The target is an ArsR family transcriptional regulator from Thermoprotei. The site is largely helical, with a loop near the N terminus alongside, and it presents a mix of hydrophobic and charged side chains.

Target sequence: MRRPVPIEALIMDLIRDKGDMWFNDLMQALRAWYPDVTEKEVLMALMRLELSRLIIVQKVVRKDGATYHIRVVKD

The binder is a nanobody (VHH), which starts as: EVQLVESGGGVVQPGGSLRLSCAASGFIFSRKTMYWYRQAAGIERELIASILGEDYTYYVDSVKGRFTISRDNSENTMYLQMNSLRAEDTGLYYCASLNLRALFSGGKLAFYWGQGTLVTVSS

In silico complex, binder last:
Amino acid sequence: MRRPVPIEALIMDLIRDKGDMWFNDLMQALRAWYPDVTEKEVLMALMRLELSRLIIVQKVVRKDGATYHIRVVKD
Amino acid sequence: EVQLVESGGGVVQPGGSLRLSCAASGFIFSRKTMYWYRQAAGIERELIASILGEDYTYYVDSVKGRFTISRDNSENTMYLQMNSLRAEDTGLYYCASLNLRALFSGGKLAFYWGQGTLVTVSS
């Protein structure tokens, strides 16, 4: 299925709209438009955006496993 | 109300250059990914470039190395520098931005669009 925008662009618009997002909430929002998107694909996109200093990805470890908190880098 | 207005199109010979502009209003420009699309006759609009941040850009393969997207957030303006133009670059060029609020109710991605600016590459 062809995606009309790159997944990184959609991710940035979603996170910038809120200022920050938890990974599960990001996945739910993305799957509303791209139902076949995988967690691996999104995590790879987040790493690329973090390497470019557009976001910060914080790994959070809990009793039930690890998740991620994502926020926009402030200038 | 969101408005996007393209300008800078024209007629140019193969190998030539043009610079397109997109003036934006009605939203916080610096917080939005901006897109350039183009449409040749008889073909659906296609994404050609986007800019997520100052140094984070996307290009389709057919324009890489020839086109440069940029933005001036103080002027609420996005640009497309087009070099080494070819006949296949002929088309109507649109700037676009995502409408996130309209999409949440319907499930499809929706865009705000400009009116388009025509680029013709011919000898």

All structures and binding changes described here come from computational prediction, and none is a laboratory measurement. Each trial makes a substitution in the binder and is compared with the parent sequence, meaning the best design up to that point.

## Trial 1: K108L

What happens when K108L replaces a charged CDR3 side chain with a hydrophobic one?

Prediction: The substitution is disfavored by the calculation. K108 only grazes the target's W33, and leucine finds no lasting partner, so the added hydrophobic surface appears to go unused. The starting design remains the parent sequence.

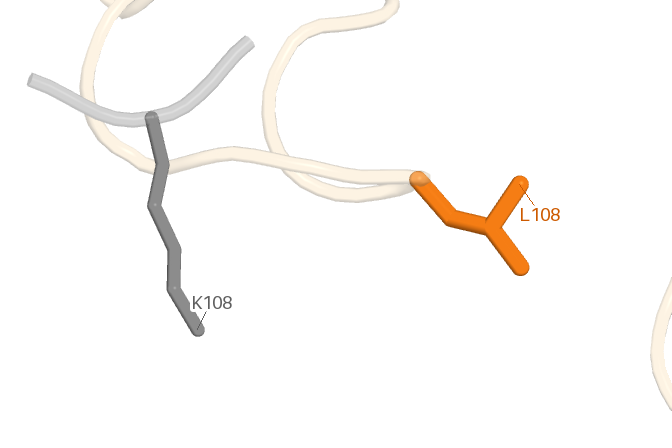
K108L is shown with the old binder laid onto the new pose, the old side chain gray and the new one orange; target residues, blue in close-ups, are too distant to appear. In every panel, a dashed line is a polar contact in that particular model; a bond that most other predictions lack is treated as absent in the text.

## Trial 2: G106S

Does it matter if G106S gives a CDR3 glycine a small polar side chain?

Prediction: The calculation is indifferent. Neither residue keeps in contact with the target. Elsewhere, binder Y56 picks up packing against target R48 with no apparent benefit, and glycine stays.

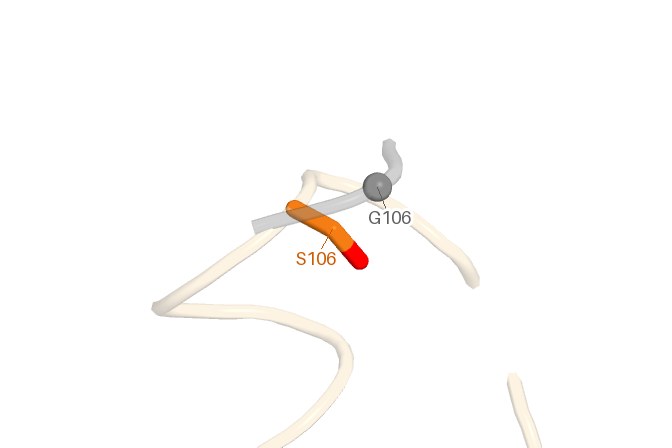
G106S is shown with the old binder laid onto the new pose and no target residue near enough to draw.

## Trial 3: L100K

How does the design respond to a positive charge in CDR3, introduced by L100K?

Prediction: The calculation disfavors it. L100 lies against target D13, L14, D17 and W33, whereas lysine engages only D17, with which it forms a salt bridge. Binder L103 and F104 gain contact with target D13 and D17 respectively, but binder L52 loses its backbone hydrogen bond to target R16. The new charge pair probably cannot repay the lost packing, and leucine is retained.

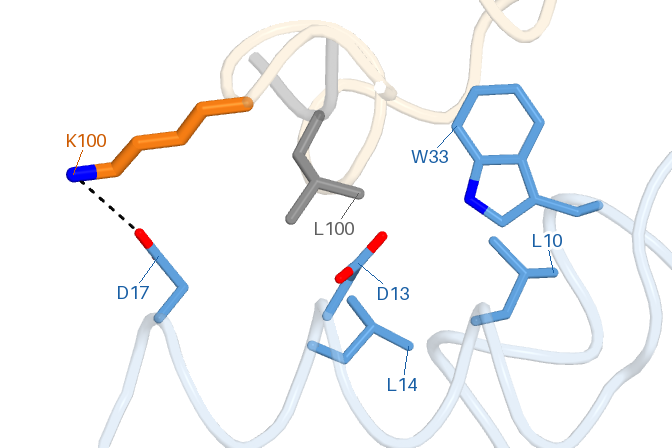
L100K is shown with target L10, D13, L14, D17 and W33.

## Trial 4: S30E

What does a negative charge in CDR1, from S30E, do?

Prediction: S30E is disfavored. Serine brushes the target's R16, so a salt bridge might seem within reach, yet glutamate makes no persistent contact with the target. The contacts do not explain the decline, and serine stays.

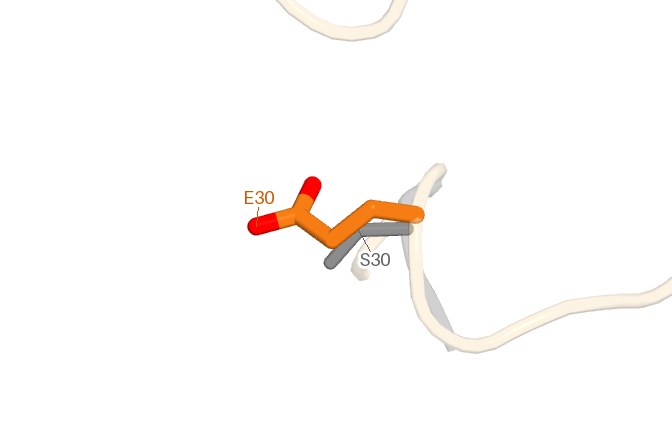
S30E is shown with no target residue close enough to draw.

## Trial 5: L52W

How does CDR2 take to the much larger side chain of L52W?

Prediction: Tryptophan is disfavored by the calculation. Like leucine, it rests against target E8, A9 and M12, but the backbone hydrogen bond to target R16 disappears, and binder Y56 no longer packs against target E8. The bulky indole may shift the loop enough to disturb these interactions. The parent sequence keeps L52.

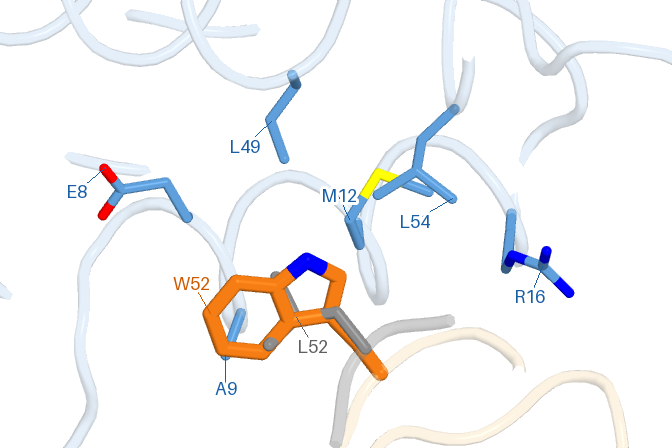
L52W is shown among target E8, A9, M12, R16, L49 and L54.

## Trial 6: L52Y

And what of a smaller aromatic residue at the same position, L52Y?

Prediction: The result is about level with the parent sequence. Tyrosine keeps target M12 and reaches L54, giving up E8, A9 and the hydrogen bond to R16. Binder R31 also settles against target R16, bringing like charges together. Losing that hydrogen bond is evidently not always costly, perhaps because new packing can compensate. L52Y is not carried forward.

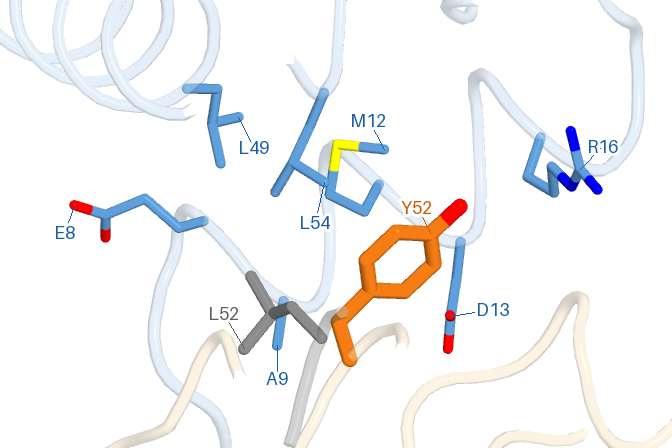
L52Y is shown with target E8, A9, M12, D13, R16, L49 and L54.

## Trial 7: L103Y

Does an aromatic ring in CDR3, from L103Y, make a difference?

Prediction: It is neither favored nor disfavored. Leucine sits against the target's W33, and tyrosine holds that contact while extending to target A29. A wider footprint does not by itself improve predicted binding, and the parent sequence is unchanged.

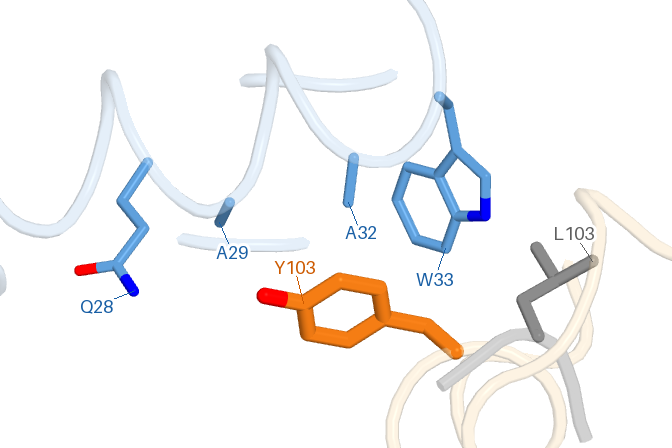
L103Y is shown beside target Q28, A29, A32 and W33.

## Trial 8: L109I

What follows when L109I moves the branch point of a CDR3 side chain?

Prediction: The calculation has no preference. Both isomers contact target W33 and Y34, with isoleucine exchanging target P4 for V5. This looks like an even trade between hydrophobic neighbors, and it is not adopted.

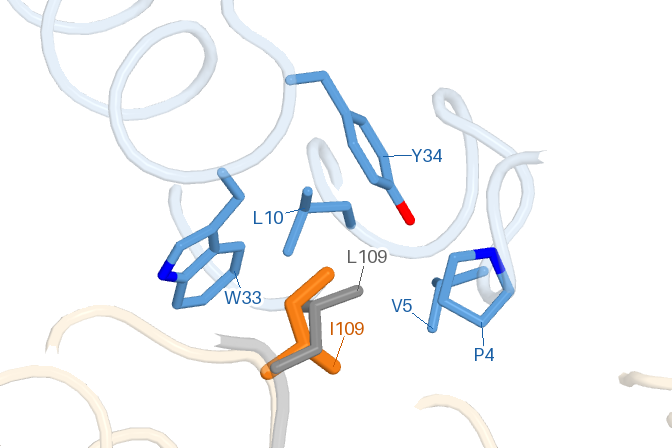
L109I is shown with target P4, V5, L10, W33 and Y34.

## Trial 9: R31Q

What is the effect of removing a positive charge from CDR1 with R31Q?

Prediction: The outcome is essentially unchanged. Arginine and glutamine both merely skim target D13 and R16, which suggests that the charge at this peripheral position contributes little overall. R31 stays.

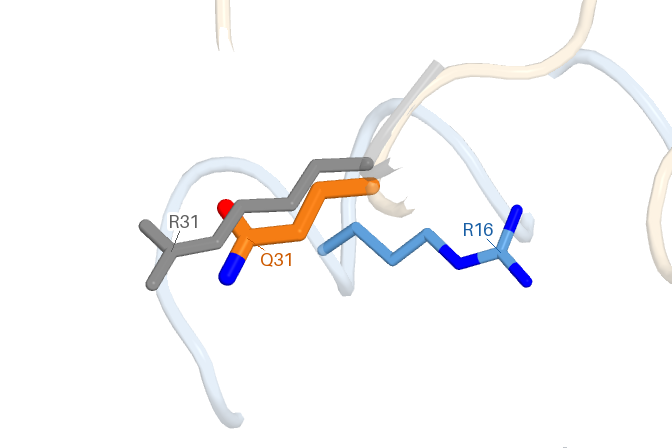
R31Q is shown near target R16.

## Trial 10: L109W

Back in CDR3, how does the large indole ring of L109W fare?

Prediction: It comes out about even with the parent sequence. Tryptophan preserves leucine's contacts with target P4, W33 and Y34 and adds V5. The patch seems to have room for a ring, although the bulk or polar nitrogen of this one may offset the extra packing. It is not carried forward.

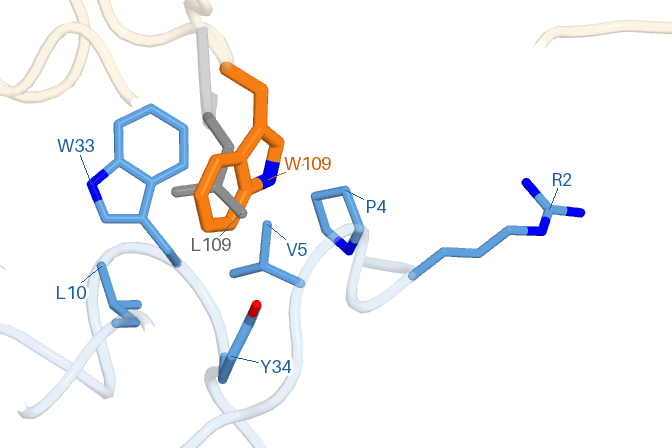
L109W is shown with target R2, P4, V5, L10, W33 and Y34.

## Trial 11: R31W

What if tryptophan goes into CDR1 instead, as R31W?

Prediction: The calculation disfavors this substitution. Where arginine hardly reaches the target, tryptophan lies against its R16. Meanwhile binder L52 loses its backbone hydrogen bond to that residue and trades target E8 and A9 for L54. A large side chain at the rim may unsettle the neighboring CDR2, and arginine is retained.

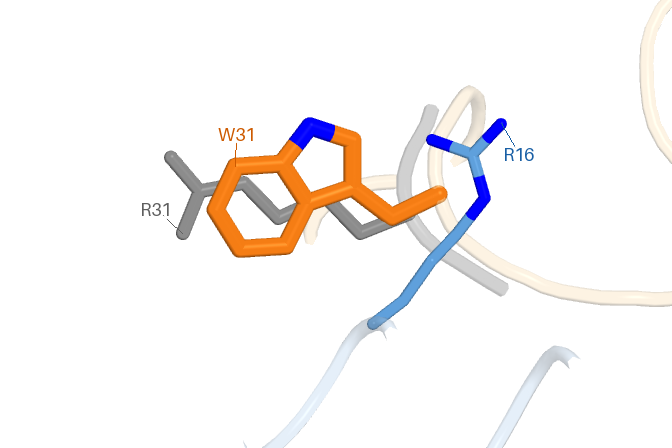
R31W is shown next to target R16.

## Trial 12: K32H

Can histidine stand in for a CDR1 lysine, as in K32H?

Prediction: K32H is disfavored. Lysine forms a salt bridge with target D13, while the shorter, mostly neutral histidine makes only glancing contact with D13 and R16. Binder L52 also loses its hydrogen bond to target R16. New packing of binder F104 on target D17 and a backbone hydrogen bond from binder G107 to target W33 do not make up the difference. The missing charge pair is the likely cause, and K32 stays.

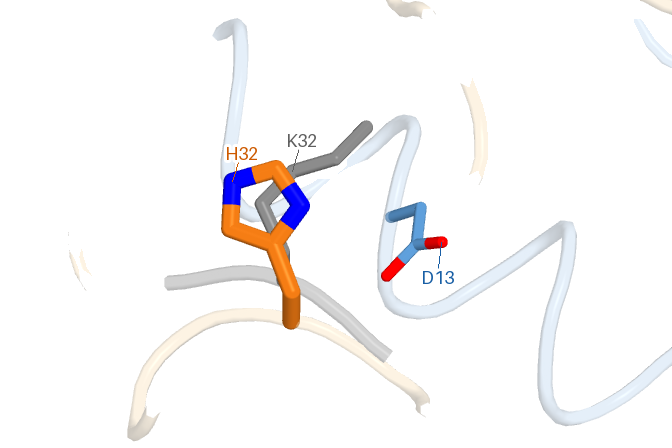
K32H is shown with target D13.

## Trial 13: L103M

What comes of L103M, which puts an unbranched hydrophobic residue into CDR3?

Prediction: Methionine is favored by the calculation. It contacts the target's W33 just as leucine does, so the contacts alone do not explain the gain. Its flexible chain and polarizable sulfur may suit the indole better than either leucine or tyrosine does. L103M enters the parent sequence.

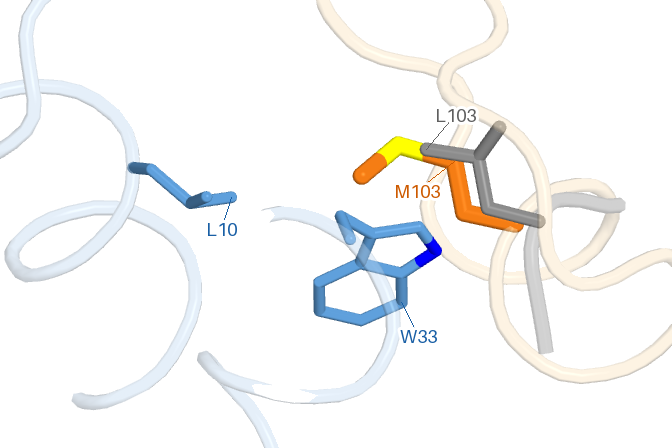
L103M is shown with target L10 and W33.

## Trial 14: L109F

With M103 in place, how does a phenyl ring in CDR3, from L109F, compare?

Prediction: The calculation favors it. Phenylalanine retains target P4, W33 and Y34 and also reaches V5 and L10, while binder F111 gains contact with target P4. Leucine, isoleucine and tryptophan do not pack against target L10, so a flat, nonpolar ring of this size plausibly fits the patch best, though the latter two were tried before L103M. L109F is carried forward.

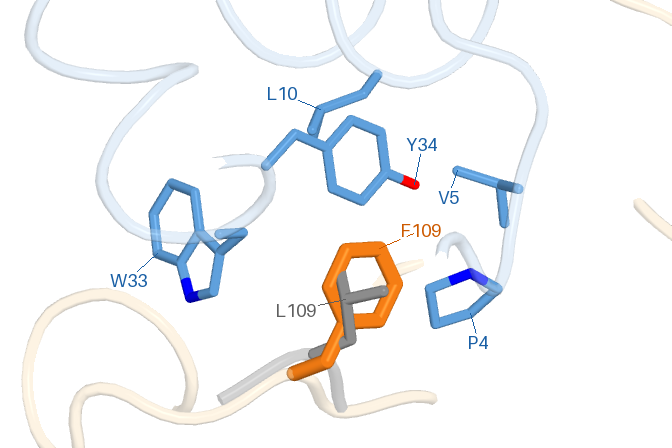
L109F is shown among target P4, V5, L10, W33 and Y34.

## Trial 15: Y56I

What happens when Y56I swaps a CDR2 tyrosine for a compact aliphatic residue?

Prediction: The swap is disfavored. Tyrosine hydrogen bonds to target E8 and nestles against E8, L49, S52 and L54, whereas isoleucine scarcely reaches S52 and L54. Binder L52 also exchanges target A9 for L54 and loses its hydrogen bond to R16. Tyrosine's reach and hydroxyl may both matter, but this trial cannot separate them. Y56 stays.

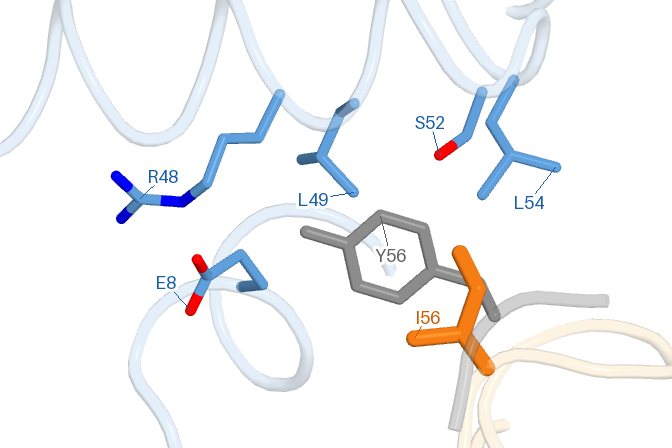
Y56I is shown with target E8, R48, L49, S52 and L54.

## Trial 16: T33S

Does taking a methyl group out of CDR1 with T33S change anything?

Prediction: The calculation treats the two about equally. Serine gives up threonine's packing against target A9 but preserves the backbone and side-chain hydrogen bonds to target D13. The methyl group appears dispensable, though without a gain the parent sequence keeps T33.

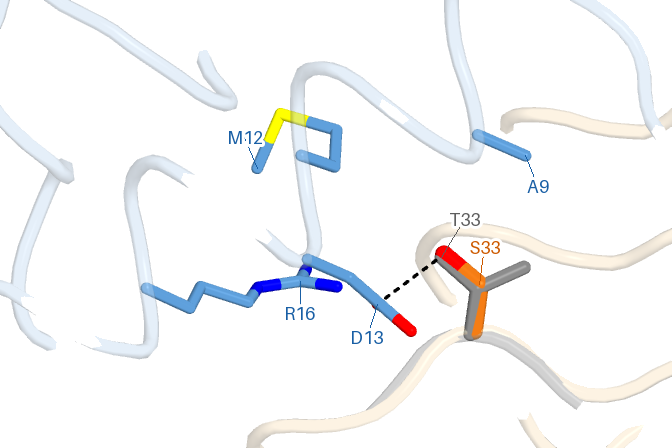
T33S is shown beside target A9, M12, D13 and R16.

## Trial 17: Y58I

How does isoleucine fare in place of another CDR2 tyrosine, in Y58I?

Prediction: This substitution is favored by the calculation. Tyrosine rests on the target's P6, and isoleucine keeps that contact while adding target E8. A shorter, branched side chain may fit more snugly against the proline ring and the nonpolar stem of the glutamate. Y58I joins the parent sequence.

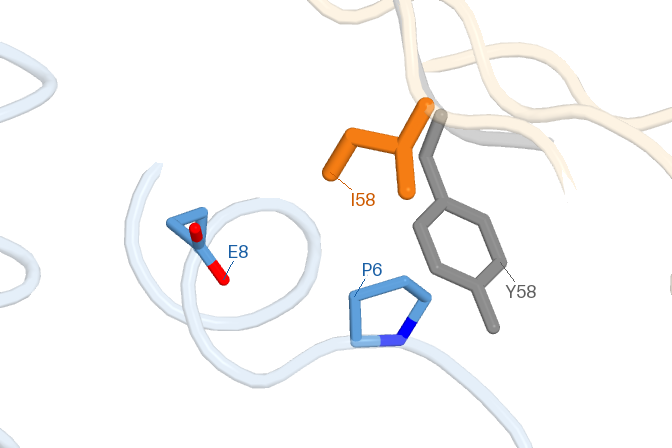
Y58I is shown with target P6 and E8.

## Trial 18: G107W

What does going from the smallest residue to the largest, G107W in CDR3, do?

Prediction: The effect is neutral. Glycine is only just in touch with target W33, whereas tryptophan packs against both A32 and W33. Any benefit may be offset by the loss of glycine's backbone freedom, and G107 is retained.

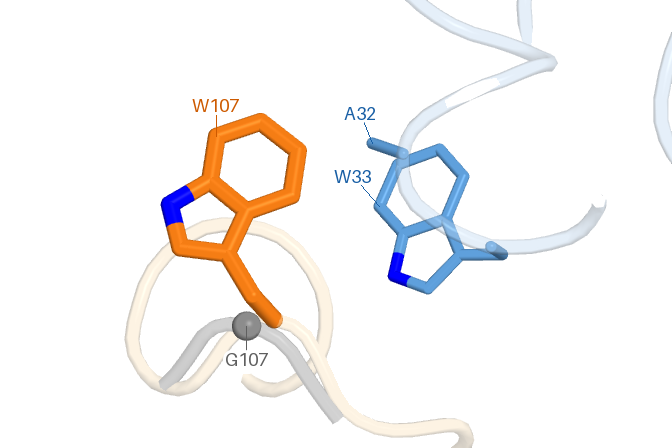
G107W is shown next to target A32 and W33.

## The final design

The best design is Y58I+L103M+L109F, which the calculation favors over the start by a large margin.

Final sequence: EVQLVESGGGVVQPGGSLRLSCAASGFIFSRKTMYWYRQAAGIERELIASILGEDYTIYVDSVKGRFTISRDNSENTMYLQMNSLRAEDTGLYYCASLNLRAMFSGGKFAFYWGQGTLVTVSS

Its interface is predicted with confidence. It also includes a salt bridge from the unchanged framework residue E44 to target R2, which cannot be assigned to any one substitution.

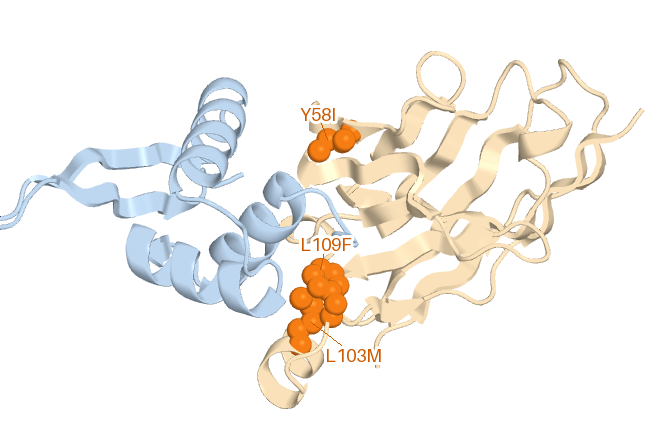
The whole final complex is shown with the target pale blue, the binder pale orange and the side chains that differ from the start as orange spheres.

## What this target wants from a binder

The predictions favor well-fitted hydrophobic side chains in CDR3, covering the target surface formed by P4, V5, L10, L14, W33 and Y34. Among the residues tried, methionine is preferred at binder position 103 and phenylalanine at 109, with binder F104 and F111 completing the cover. At binder position 100, leucine is favored over lysine even with acidic target residues close by.

Around target D13, they favor polar partners: a lysine at binder position 32 for the salt bridge, with either threonine or serine at 33 supplying hydrogen bonds. In CDR2, they favor tyrosine at 56, spanning target E8, L49, S52 and L54, and isoleucine at 58, against target P6 and E8. Binder position 52 accepts leucine or tyrosine. Binder Y35, Y37, L47 and L98 also line the modelled interface, but no trial tests them.

The predictions argue against tryptophan at binder positions 31 and 52, glutamate at 30 and leucine at 108, and against giving up the charge of K32 or the reach of Y56. Extra contact alone, as with tyrosine at 103 or tryptophan at 107 or 109, brings no computed gain, so shape and fit appear to count for more than size.